Side-chain chemistry at a nanobody interface with a DUF7352 protein

A surface that mixes hydrophobic side chains with charges and exposed backbone poses a chemical problem: a binder must bury the first without depriving the others of hydrogen-bonding partners. One such site, formed by strands and loops of a DUF7352 domain-containing protein from Bacteroidota, was the target of a 118-residue nanobody. All structures and binding outcomes were estimated by computation, and none was measured.

Target sequence: MNTIHKFILPMKEESTITMPFGARIIKGENQEGFVAIWAIINTAAPSVDRHFRLYKTGQEIKETPEKLVFIGRADIHVGMDIGMHIFELI

Starting nanobody: EVQLQESGGGLVQAGGSLRLSCAASGSISSFRAVGWYRQAPGKQREVVAVIYSDGDTWYVDSVKGRFTISRDNAKNTVYLQMNSLKPEDTAVYYCNVQRSYGSDGTEWGKGTLVTVSS

Predicted structure:
Amino acid sequence: MNTIHKFILPMKEESTITMPFGARIIKGENQEGFVAIWAIINTAAPSVDRHFRLYKTGQEIKETPEKLVFIGRADIHVGMDIGMHIFELI
Amino acid sequence: EVQLQESGGGLVQAGGSLRLSCAASGSISSFRAVGWYRQAPGKQREVVAVIYSDGDTWYVDSVKGRFTISRDNAKNTVYLQMNSLKPEDTAVYYCNVQRSYGSDGTEWGKGTLVTVSS
Repeated sequence: MNTIHKFILPMKEESTITMPFGARIIKGENQEGFVAIWAIINTAAPSVDRHFRLYKTGQEIKETPEKLVFIGRADIHVGMDIGMHIFELI
Repeated sequence: EVQLQESGGGLVQAGGSLRLSCAASGSISSFRAVGWYRQAPGKQREVVAVIYSDGDTWYVDSVKGRFTISRDNAKNTVYLQMNSLKPEDTAVYYCNVQRSYGSDGTEWGKGTLVTVSS
């Protein structure tokens, strides 16, 4: 069945998230202080690992930019406002 | 639907400890993340500690080394152990959950008040 699931990225520069194969990411933003992404998934698909990067404004990006696919931006309040730019590493 | 109830707040002297509980009406083993938040008078609600579905944790710098978030899936409960409390920790503490589907985690309970006296 095709449906939309939400995934939460840990607040760290690099993370790996297990997702259904073929998941199509459609949005990334702050939801109630979490870095969230939404994807169209098939519930019958096997799981694969997908790789993500979070960068703040002004942070050095050590990856080749052409390998990064922009997903969205999350403004997180953790005693101060932190803007996180959400990418998938392909 | 899942309902959350915060408890364990109270009045404590600086340097003291409290353990907050977040009890869920449904299974928490399916949650993507559970967060503890706090809101002091006149301030925005802020994320204090997070536990993710894989057991990884995150803490805001001001509480690192003093607060510990944990979960007990059998009891459907998430805890926040608060040690070495400071007057600056005075706030209403809330828990919130992020799921794969269903509610977007936008509903907030009444919270539990923590007051730290000097």

Numbering is sequential along each chain, without an antibody scheme. Mutations refer to the nanobody, and each design was made from the running best, initially the starting sequence.

(1) R32W/W58V/Q98W altered all three CDRs. R32 had bonded to the backbone of target K6 and lain against F7 and I8, W58 had covered target M11 and V78, and Q98 had bonded to target K6 beside I8 and F34. With these mutations, affinity was predicted to decrease. No reliable complex emerged, perhaps because two polar partners and an aromatic cover were removed together.

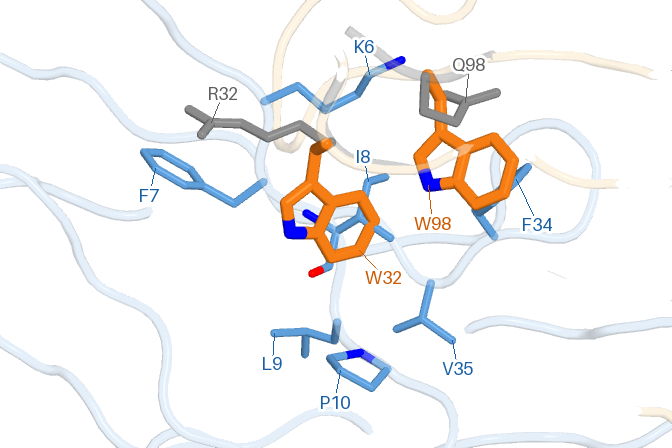
R32W and Q98W near target K6, F7, I8 and F34, with old side chains gray, new ones orange and target residues blue. Dashes in these pictures mark polar contacts in a single prediction; a bond that most other predictions lack is treated as absent in the text.

(2) Y52R/R99K/S100L replaced a CDR2 tyrosine that rested on target I8 and P10 and bonded to the M11 backbone. In CDR3, R99 had grazed target K6, and S100 had paired with its backbone. The mutations seemed to diminish predicted affinity. The binding mode became uncertain, and arginine was plausibly a poor substitute for a ring on that nonpolar patch.

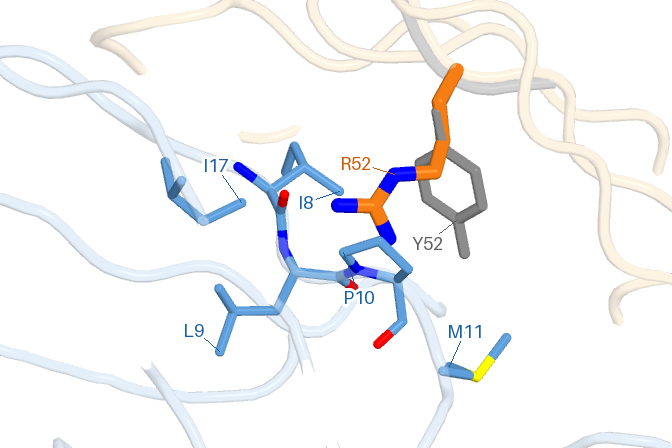
Y52R near target I8, P10 and M11.

(3) R32K/S103A/T106R changed the arginine beside target K6, F7 and I8, a CDR3 serine without a steady partner, and a CDR3 threonine touching target E32. Modelled binding was impaired. No dependable arrangement was found, so there was no evidence that R106 formed a salt bridge with the glutamate.

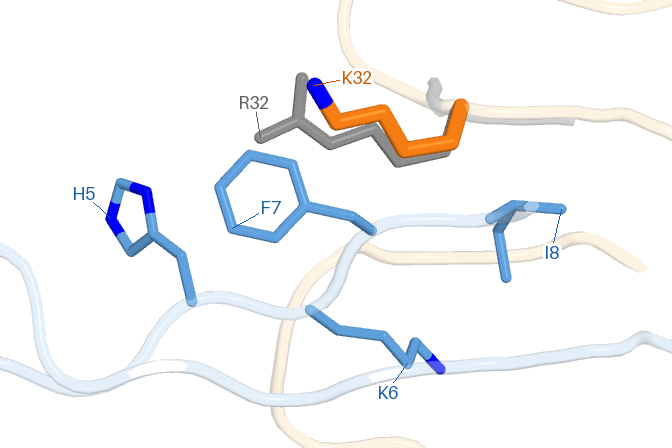
R32K near target K6, F7 and I8.

(4) D104F/G105S altered CDR3, where the D104 backbone had bonded to target K6 and G105 had brushed target E32. By prediction, this variant might well bind less tightly than the running best. Its placement was unresolved. Aspartate and glycine both suit tight turns, so the loop may have lost its shape.

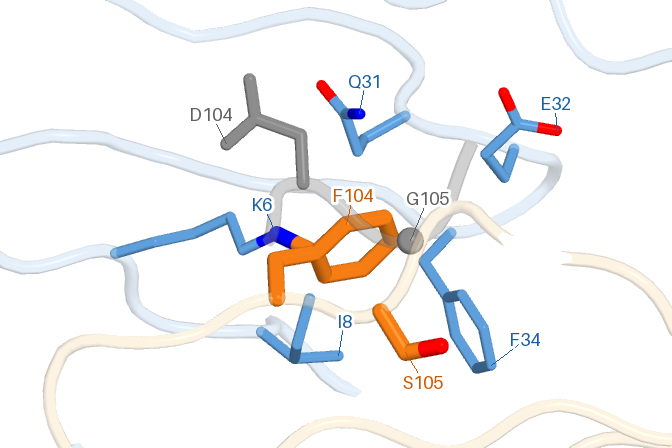
D104F and G105S near target K6, Q31 and E32.

(5) R32K/S100G/T106M changed two backbone partners of target K6 and the threonine against target E32. Affinity was expected to fall. The model settled on no clear complex. Glycine may have loosened CDR3, although R32K, shared with design 3, was also a candidate cause.

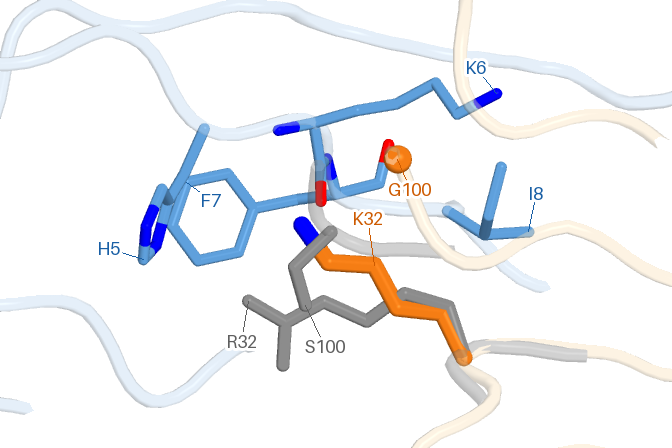
R32K and S100G near target H5, K6, F7 and I8.

(6) D104P/G105D returned to the CDR3 pair beside target K6 and E32. These mutations appeared to weaken computed binding. No contacts could be assigned with confidence. Proline restricts the backbone and glycine tolerates unusual angles, so both replacements could have disturbed the turn.

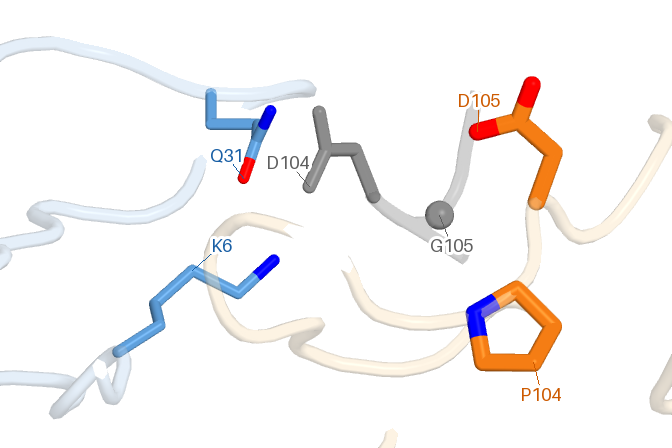
D104P and G105D near target K6 and Q31.

(7) D56P/Y101K/G105N removed a CDR2 salt bridge to target K12 and changed two CDR3 residues that skimmed target H5 and E32, respectively. Predicted binding suffered. The nanobody had no well-defined position, possibly because proline distorted CDR2 or because another glycine replacement strained CDR3.

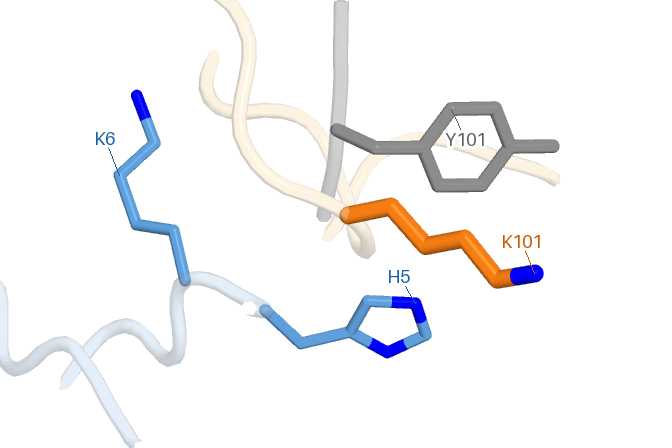
Y101K near target H5 and K6.

(8) V34T/Y52W/D104N changed a CDR1 valine at the edge of target F34, the tyrosine on target I8, P10 and M11, and the aspartate whose backbone met target K6. The variant was expected to hold the target less tightly than the running best. It gave no trustworthy structure. Tryptophan remained aromatic, but its larger ring may have been unable to reproduce the tyrosine's hydrogen bond.

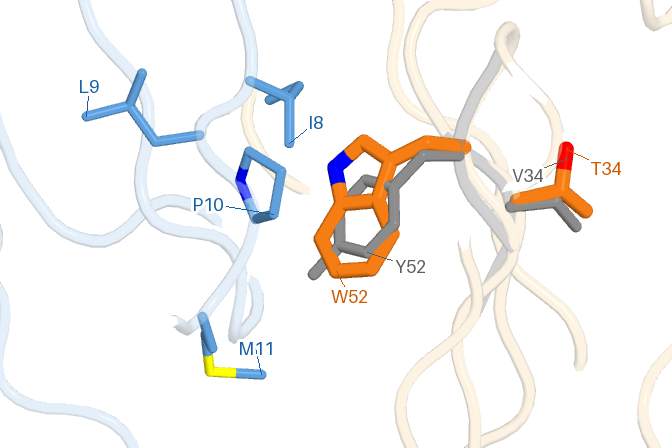
Y52W and V34T, shown with target I8, P10 and M11.

(9) Y52F/D56Y/Y101E altered the partner of the target M11 backbone, the salt bridge to target K12 and a light contact with target H5. Under these mutations, affinity was projected to decrease. The interface could not be modelled reliably. Phenylalanine lacks the hydroxyl of Y52, a plausible cause that the accompanying mutations left unproven.

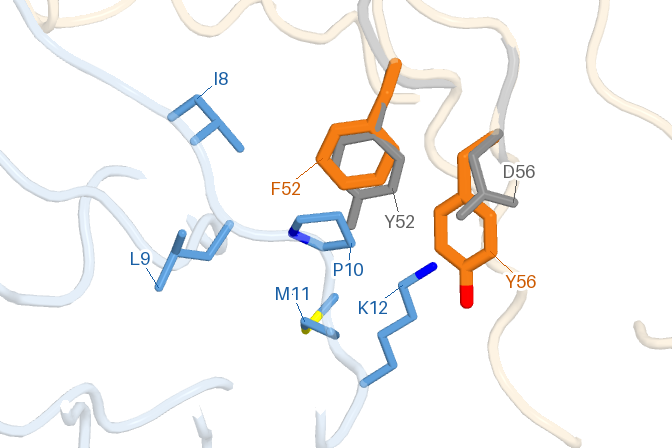
Y52F and D56Y near target I8, P10, M11 and K12.

(10) D56S/Q98Y/R99F replaced the aspartate paired with target K12, the CDR3 glutamine among target K6, I8 and F34, and the arginine grazing target K6. The combination seemed to lower modelled affinity. No convincing complex formed. As in design 1, a ring at position 98 may have crowded a space suited to a slimmer amide.

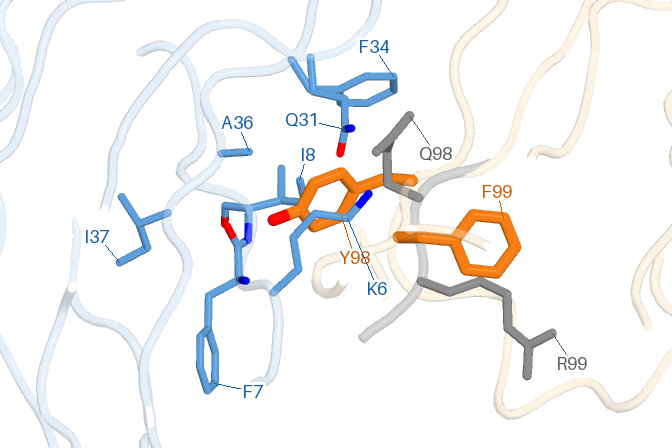
Q98Y and R99F near target K6, I8 and F34.

(11) D56Y/W58Y changed two CDR2 residues, one salt-bridged to target K12 and the other covering target M11 and V78. Predicted binding was improved, and this design became the running best. Y56 lay against target P10 and K12, Y58 kept both of the tryptophan's contacts, and framework Y37 gained one with target G33. Packing a ring against proline and the lysine's hydrocarbon stem may have outweighed an exposed salt bridge. D56Y had also appeared in design 9, so its effect evidently depended on the other mutations.

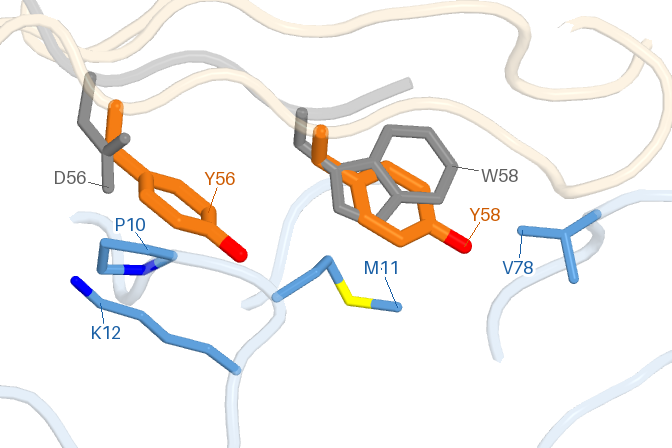
D56Y and W58Y near target P10, M11, K12 and V78.

(12) Y101A/G102S/T106P altered CDR3, where Y101 now rested on target H5, G102 had no regular partner and T106 touched target E32. The model suggested that this variant might well bind more tightly than the running best, which it replaced. A101 retained target H5 and paired with the K6 backbone, S102 brushed target H5, and P106 met target Q31, E32 and F34. Elsewhere, nanobody Y37 and Y56 bonded to the backbones of target G33 and M11, respectively, and nanobody D54 formed a salt bridge with target K12. Nanobody R32 lost its contacts, which were therefore dispensable here. A smaller side chain and a rigid proline probably helped the loop settle closer, though neither was tested alone.

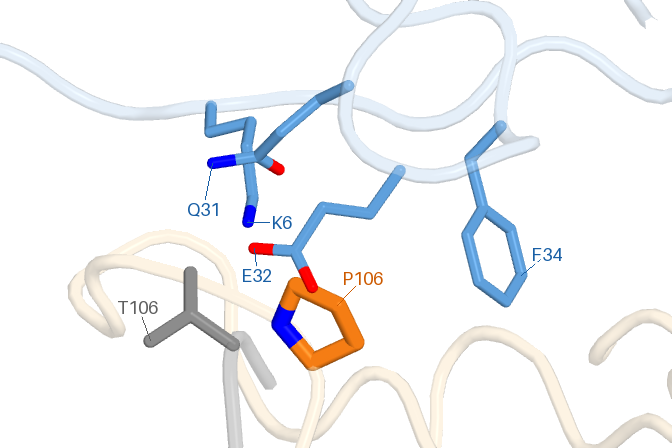
T106P near target Q31, E32 and F34.

(13) A33K/Y58W/D104Q changed a CDR1 alanine against target F34, the tyrosine over target M11 and V78, and the aspartate whose backbone now bonded to target K6 and Q31. Affinity was predicted to drop sharply. No stable placement was obtained. Tryptophan had fitted position 58 earlier, so a long, charged lysine against the target's phenylalanine, or a disturbed CDR3 turn, seemed likelier causes.

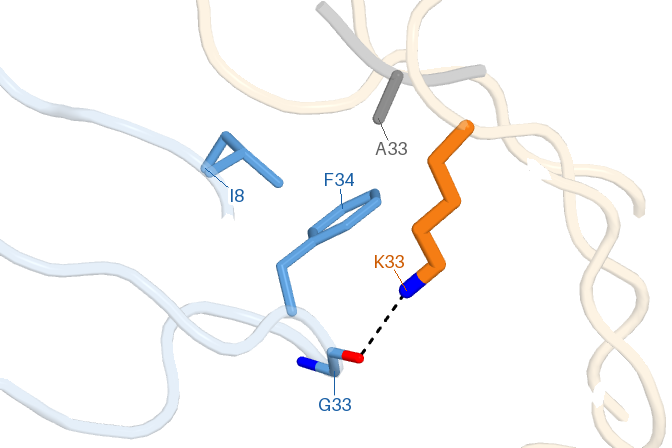
A33K near target I8, G33 and F34.

(14) V34T/S100D/S103A involved peripheral residues: V34 and S100 by now had no consistent target contact, and S103 only grazed target K6. The mutations appeared to enhance predicted affinity and were carried forward. T34 and D100 still lacked steady partners, and A103 kept the light contact, so the contacts did not explain the gain. V34T and S103A had both featured in weaker designs, which showed the risk of judging one mutation by its group.

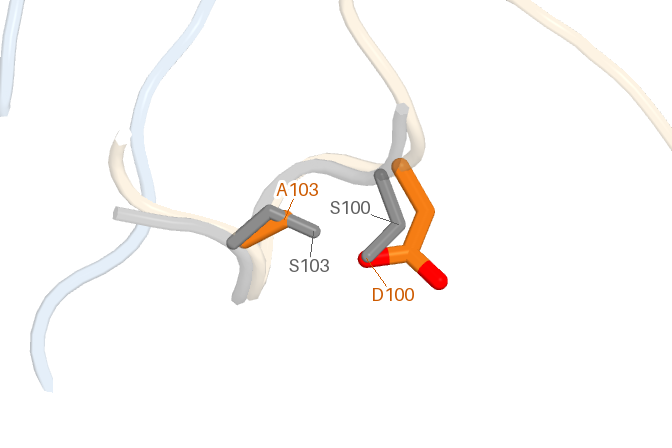
S100D and S103A, with no target residue close enough to be drawn.

(15) Y52M/Q98D/A101Y changed the tyrosine on target I8, P10 and M11, the glutamine among target K6, I8 and F34, and the alanine beside target H5 and K6. Computed binding was severely impaired. The complex lost its definition. Methionine offered neither ring nor hydroxyl, aspartate may have placed charge against nonpolar residues, and restoring Y101 may have undone the closer loop fit.

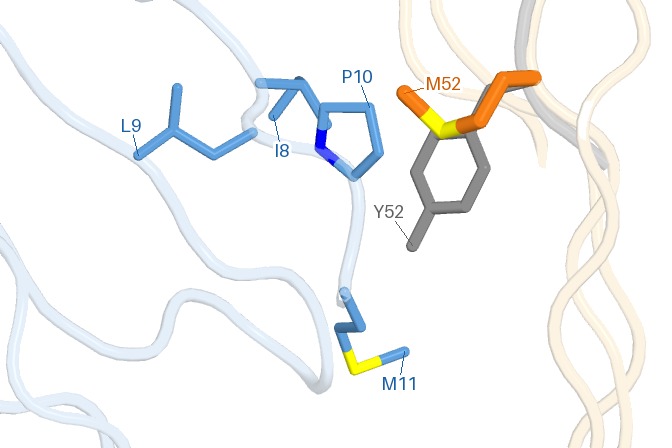
Y52M near target I8, P10 and M11.

(16) Y52L/Y58F/G105S replaced the tyrosines spanning target I8, P10, M11 and V78, and the glycine that now skimmed target K6 and Q31. This variant was expected to bind far less tightly than the running best. No credible interface remained. The loss fitted earlier hints that position 52 preferred tyrosine and position 105 glycine, although Y58F could also have contributed.

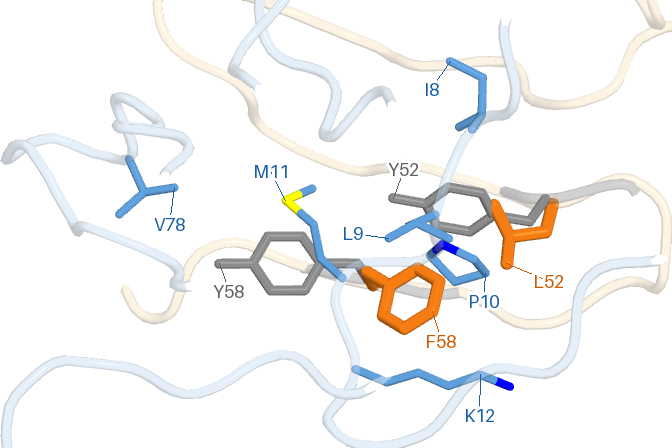
Y52L and Y58F near target I8, P10, M11 and V78.

(17) Y56F/Y58R altered two CDR2 tyrosines. Y56 had covered target P10, M11 and K12 and bonded to the M11 backbone, while Y58 had covered target M11 and V78. Affinity was predicted to fall steeply. The nanobody could not be placed with confidence, probably because a hydrogen-bonding hydroxyl was lost, a charge was brought to a hydrophobic patch, or both.

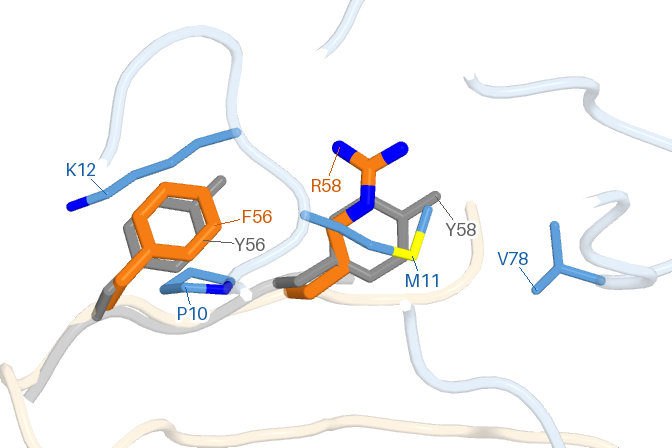
Y56F and Y58R near target P10, M11, K12 and V78.

Design 14 was the best overall, with a confidently modelled interface and far better predicted binding than the starting nanobody. It carried V34T/D56Y/W58Y/S100D/Y101A/G102S/S103A/T106P.

Final nanobody: EVQLQESGGGLVQAGGSLRLSCAASGSISSFRATGWYRQAPGKQREVVAVIYSDGYTYYVDSVKGRFTISRDNAKNTVYLQMNSLKPEDTAVYYCNVQRDASADGPEWGKGTLVTVSS

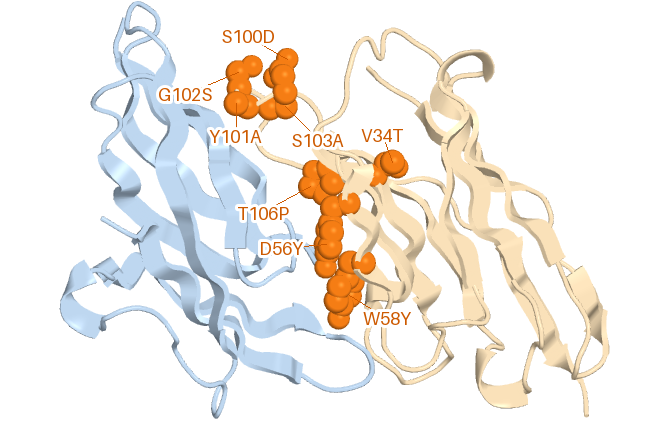
The final complex, with the target pale blue, the nanobody pale orange and side chains that differ from the start shown as orange spheres.

The predictions favored aromatic cover for target I8, P10, M11 and V78, supplied by nanobody Y52, Y56 and Y58. The first two also bonded to the target M11 backbone, while nanobody D54 paired with target K12. In CDR3, they favored the amide of Q98 between target K6, I8 and F34, a small A101 along the target strand, the D104–G105 pair, and P106 against target Q31 and E32. Nanobody A33 provided a small nonpolar contact with target F34. The unmutated framework completed the interface, with Y37 on target G33 and F34, W108 on target E32, and Q44, E46, V47 and V60 along the target's H77–G79 segment.

Because mutations always came in groups, these preferences remained inferences. The predictions argued against replacing nanobody Y52, Q98, D104 or G105, against losing the Y56 hydroxyl, and against positive charges at nanobody positions 33 and 58, which faced hydrophobic parts of the target.